Mutating an antibody against a winged helix-turn-helix regulator

The starting design was an antibody Fv whose loops sat across the helices, strands and loops of a winged helix-turn-helix transcriptional regulator from Pseudonocardiaceae. All structures and mutation effects described here were computed, not measured.

Target: MSSEAAGLAAYERVAASIRAAVASGELGPGSRLPGNRDLAQQHGVSLPTLQKAVALLQEEGWLVPRASVGVYVSDDPPKDRPAVTLSDLRRAVVELRTAVSVIEERLDRLEGESNG

Starting design: VH: QVQLVESGGGVVRPGRSLRLSCAASGFTFEFTIMNWVRQAPGKGLEWVAYIALASKNIYYRDSVKGRFTISRDDSKNTLYLQMNSLRTEDTAVYYCARFGQIDTPNGFDINVMDVWGLGTTVTVSS VL: DIVMTQSPLSLSVTPGEPASISCRSSQSVLNEDGLNFLDWYLQKPGHSPQLLIYLASERFSGVPDRFSGSGSGTEYTLKISRVEAEDVGVYYCMQVLHDPLTFGQGTKLEIK

With each chain numbered sequentially, the center of the site was the target loop at A67 and S68, surrounded by heavy-chain I33, Y50, F99 and N111 and light-chain F37 and V96. CDR-H3 also ran along the target from R32 to R37, while CDR-H1 and CDR-H2 met the target helix bearing Q51, A55 and E59.

The first mutant, heavy-chain F99N, replaced a CDR-H3 ring that rested against target A67 and S68. It scored below the starting design. The asparagine only grazed A67, and light-chain F37 lost contact with S68, suggesting that a small polar group could not fill this space.

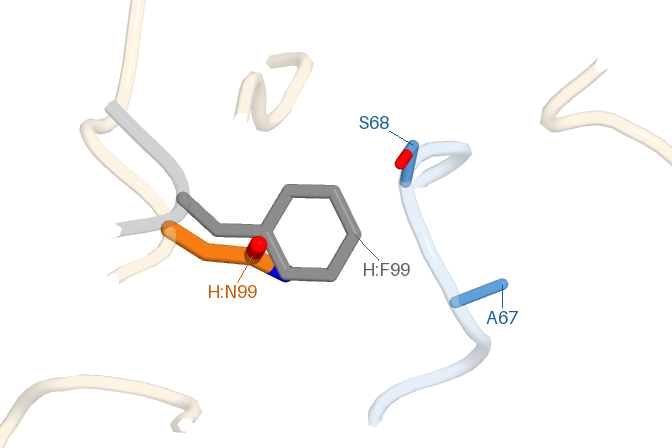
Heavy-chain F99N beside target A67 and S68, with the old side chain gray, the new one orange and target residues blue. Dashes in these pictures mark polar contacts in a single prediction; the text follows the consensus of the predictions, so the two can differ.

Heavy-chain K56S changed a CDR-H2 lysine that lay against target E59 and hydrogen-bonded to its backbone. The mutation was predicted to be harmless but brought no gain and was not kept. Serine touched target Q58 instead, perhaps an even trade.

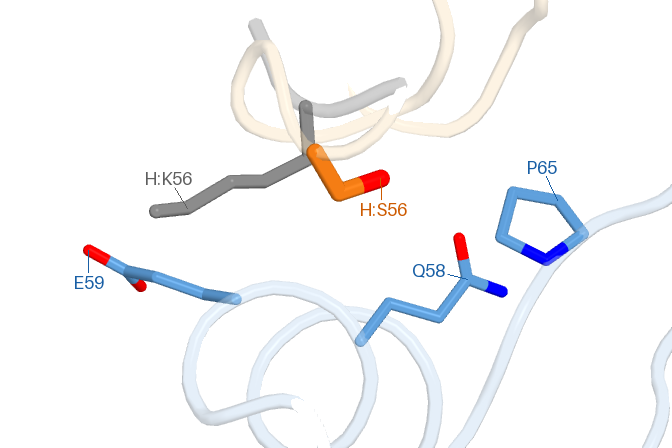
Heavy-chain K56S with target Q58, E59 and P65.

In the same loop, heavy-chain L53T replaced a leucine touching target A55. Predicted affinity was about unchanged, and the starting design remained the running best. Threonine hydrogen-bonded to target Q58, which may have offset losing both the A55 contact and the packing of heavy-chain D103 against target R37.

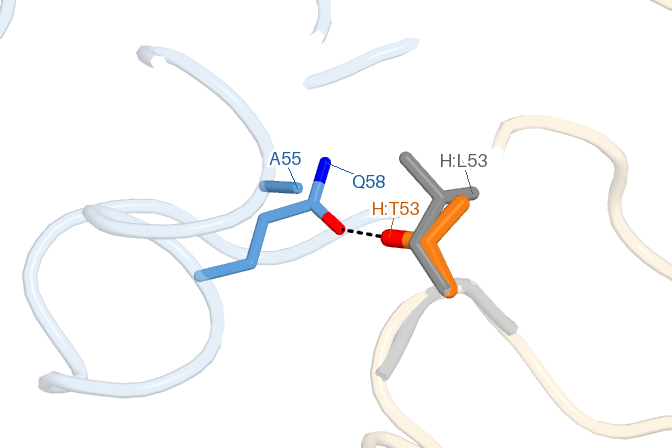
Heavy-chain L53T with target A55 and Q58.

Light-chain N31H altered a CDR-L1 asparagine that only skimmed target R32, V69 and Y72. This mutant outperformed the starting design in silico and became the running best. Histidine settled against V69 and hydrogen-bonded to Y72, probably because its larger polar ring spanned a gap that asparagine could not.

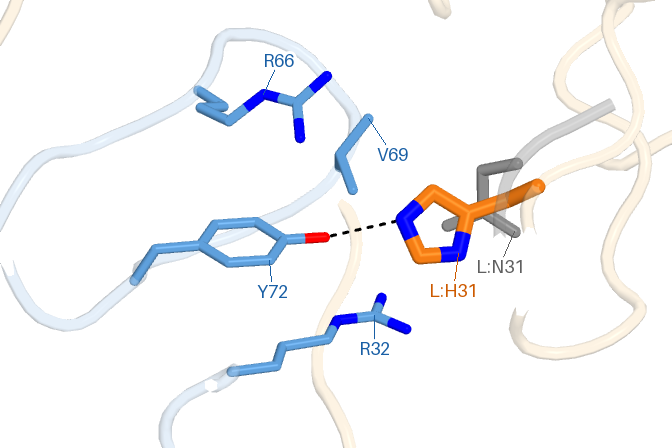
Light-chain N31H with target R32, R66, V69 and Y72.

Heavy-chain G107Y added a side chain to a CDR-H3 position whose backbone hydrogen-bonded to that of target G35. The calculation disfavored it. Tyrosine kept the bond and added contact with target P34, so the contacts did not explain the result. The loop may have needed glycine's conformational freedom.

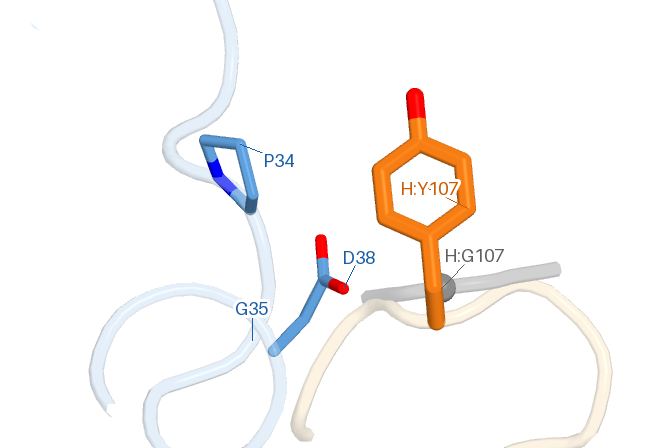
Heavy-chain G107Y with target P34, G35 and D38.

The next mutant combined heavy-chain K56L and F108I. In the running best, the lysine touched target E59 and the CDR-H3 phenylalanine lay across target R32, L33 and P34. Predicted affinity was lower, and both mutations were dropped. Leucine still touched E59, but isoleucine reached only R32, and heavy-chain Q101 lost a hydrogen bond to target N36. Losing the broad ring was a plausible cause, though neither mutation was tested alone.

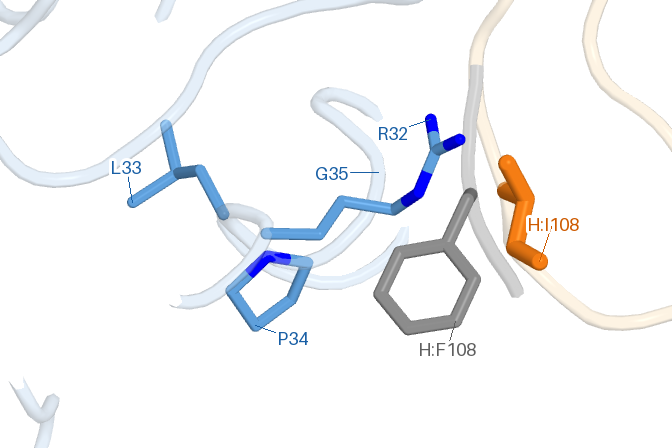
Heavy-chain F108I with target R32, L33, P34 and G35.

Heavy-chain F99V put a branched hydrophobic residue in place of the ring against target A67 and S68. It scored far below the running best. The antibody could not be placed reliably on the target, leaving no new contacts to interpret. Together with the asparagine mutant, this suggested that the position needed size or a flat face as well as hydrophobicity.

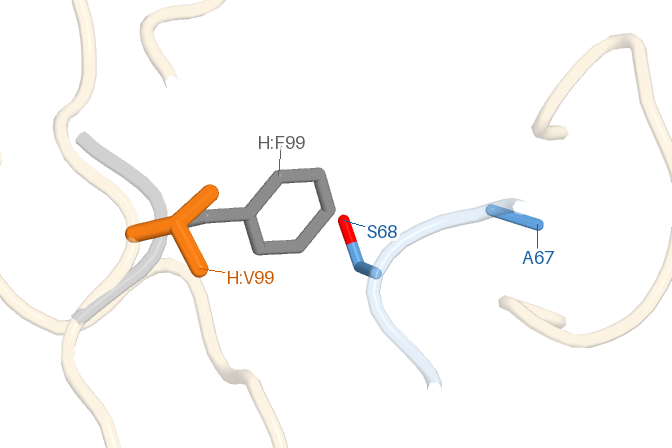
Heavy-chain F99V with target A67 and S68.

Heavy-chain I33P replaced a CDR-H1 isoleucine that leaned on target A67. The mutation was predicted to be harmful. Proline made no lasting target contact, heavy-chain F31 lost contact with target A55, and heavy-chain Q101 lost its bond to target N36. New contacts from heavy-chain K56 to the target E59 backbone and from light-chain L101 to A67 evidently did not compensate. Proline's constrained backbone may have distorted the loop.

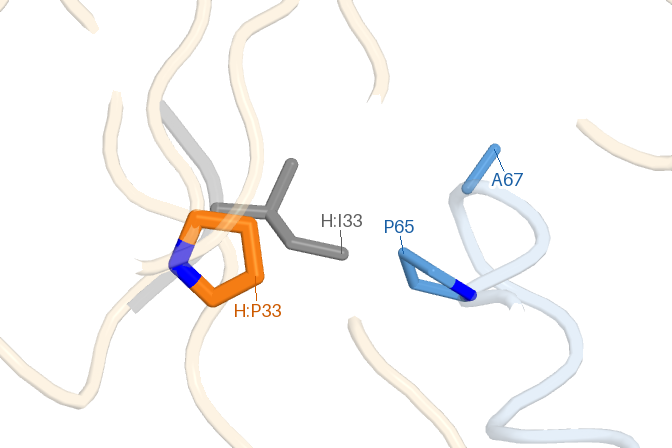
Heavy-chain I33P with target P65 and A67.

Light-chain L35E changed a CDR-L1 leucine that had no consistent contact with the target. It was favored by the calculation and joined light-chain H31 in the running best. Glutamate formed a salt bridge with target R32, already a partner of light-chain D33. A second negative charge beside this arginine apparently outweighed the loss of a hydrogen bond between it and the backbone of heavy-chain D109.

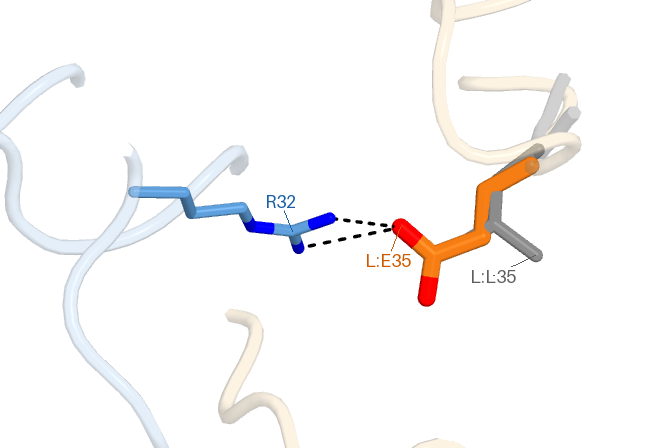
Light-chain L35E with target R32.

Heavy-chain L53Q and N57Y came together in CDR-H2, where the leucine touched target A55 and the asparagine touched target P65. Predicted affinity was higher, and both were carried forward. Glutamine only brushed target Q58 and P65, whereas tyrosine spread over Q58, V64 and P65 and hydrogen-bonded to the target L63 backbone. A ring bridging helix and strand seemed the likelier source of the gain, but the two mutations were not separated.

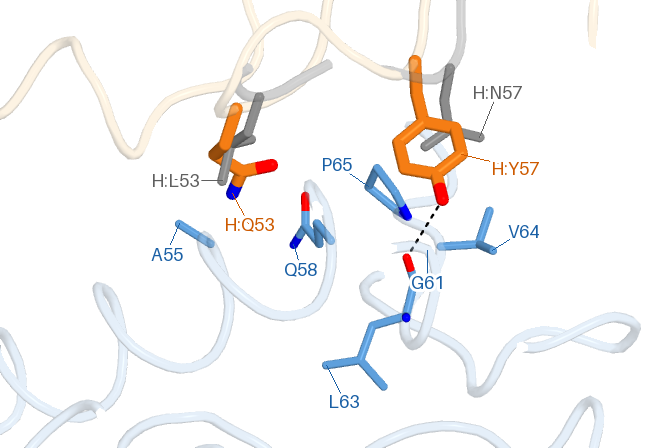
Heavy-chain N57Y and L53Q with target A55, Q58, L63, V64 and P65.

Heavy-chain A54S added a hydroxyl to a CDR-H2 alanine that now rested against target E59. The mutant scored about level with the running best, and alanine stayed. Serine touched target Q58 and hydrogen-bonded to E59, a bond that may only have repaid the cost of taking these polar groups away from water.

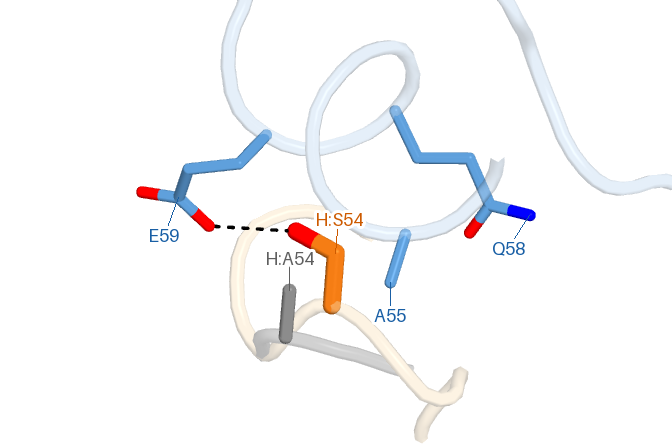
Heavy-chain A54S with target A55, Q58 and E59.

Heavy-chain F99V was then made in the updated running best, where the ring still met target A67 and S68. It underperformed in silico by a wide margin. Valine held no stable target contact, and heavy-chain I33 and A52 lost their packing against target A67 and P65, respectively. Heavy-chain N111 also lost a backbone hydrogen bond to S68. The phenylalanine thus appeared to help seat its neighbors.

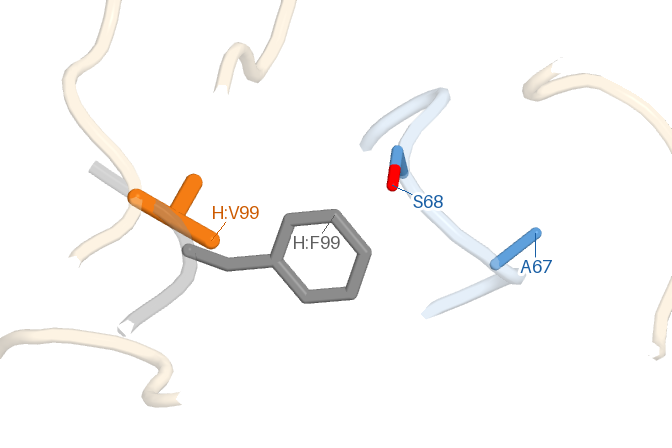
Heavy-chain F99V with target A67 and S68.

Light-chain V29L enlarged a CDR-L1 valine that made no regular contact with the target. The mutation was predicted to be neutral and was not retained. Leucine did not engage the target either, which probably explained why this conservative swap mattered little.

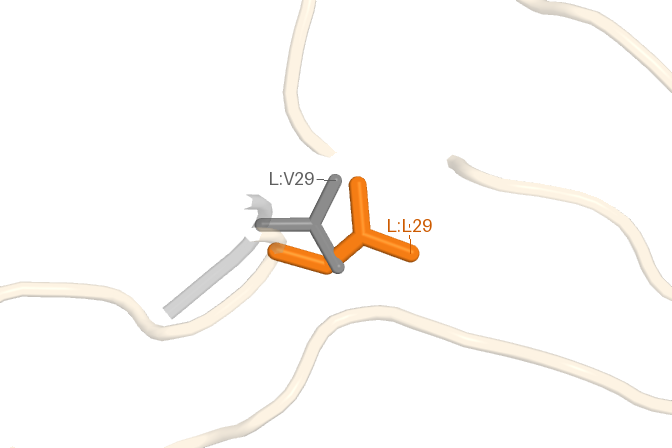
Light-chain V29L, with no target residue near enough to draw.

Heavy-chain F31Q and D109S were made together. The CDR-H1 phenylalanine covered target Q51, K52 and A55, while the CDR-H3 aspartate touched target G35 and hydrogen-bonded to the N36 backbone. The pair scored below the running best. Glutamine made only glancing contact with Q51 and A55, and serine kept the hydrogen bond but lost G35. Either loss of packing, or both, could have been responsible.

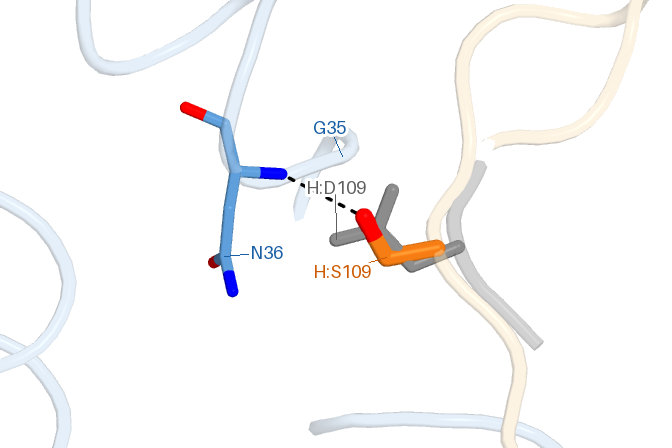
Heavy-chain D109S with target G35 and N36.

The best design overall carried light-chain N31H and L35E with heavy-chain L53Q and N57Y. It scored far above the starting design, and its interface was predicted with confidence.

Final design: VH: QVQLVESGGGVVRPGRSLRLSCAASGFTFEFTIMNWVRQAPGKGLEWVAYIAQASKYIYYRDSVKGRFTISRDDSKNTLYLQMNSLRTEDTAVYYCARFGQIDTPNGFDINVMDVWGLGTTVTVSS VL: DIVMTQSPLSLSVTPGEPASISCRSSQSVLHEDGENFLDWYLQKPGHSPQLLIYLASERFSGVPDRFSGSGSGTEYTLKISRVEAEDVGVYYCMQVLHDPLTFGQGTKLEIK

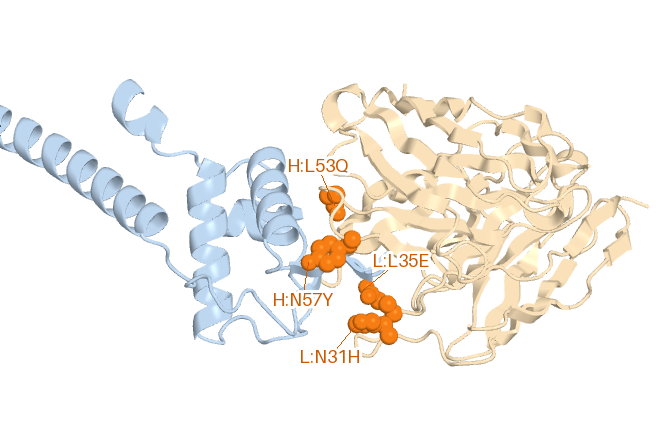
The whole final complex, with the target pale blue, the antibody pale orange and side chains that differ from the start as orange spheres.

Against this target, the predictions favored enclosing target A67 and S68, with a large aromatic residue at heavy-chain 99 supported by hydrophobic heavy-chain I33 and the hydrogen bonds of heavy-chain N111. Around that center, they favored a polar ring at light-chain 31 facing target Y72 and an acidic residue at light-chain 35 facing target R32. Aromatic rings at heavy-chain 31, 57 and 108 also appeared preferred, although that evidence came only from double mutants. Adding single hydrogen bonds from heavy-chain 53 or 54 to the target helix brought no predicted gain. The changes the calculation argued against were smaller side chains at heavy-chain 99 above all, along with proline at heavy-chain 33 and a bulky replacement for heavy-chain G107.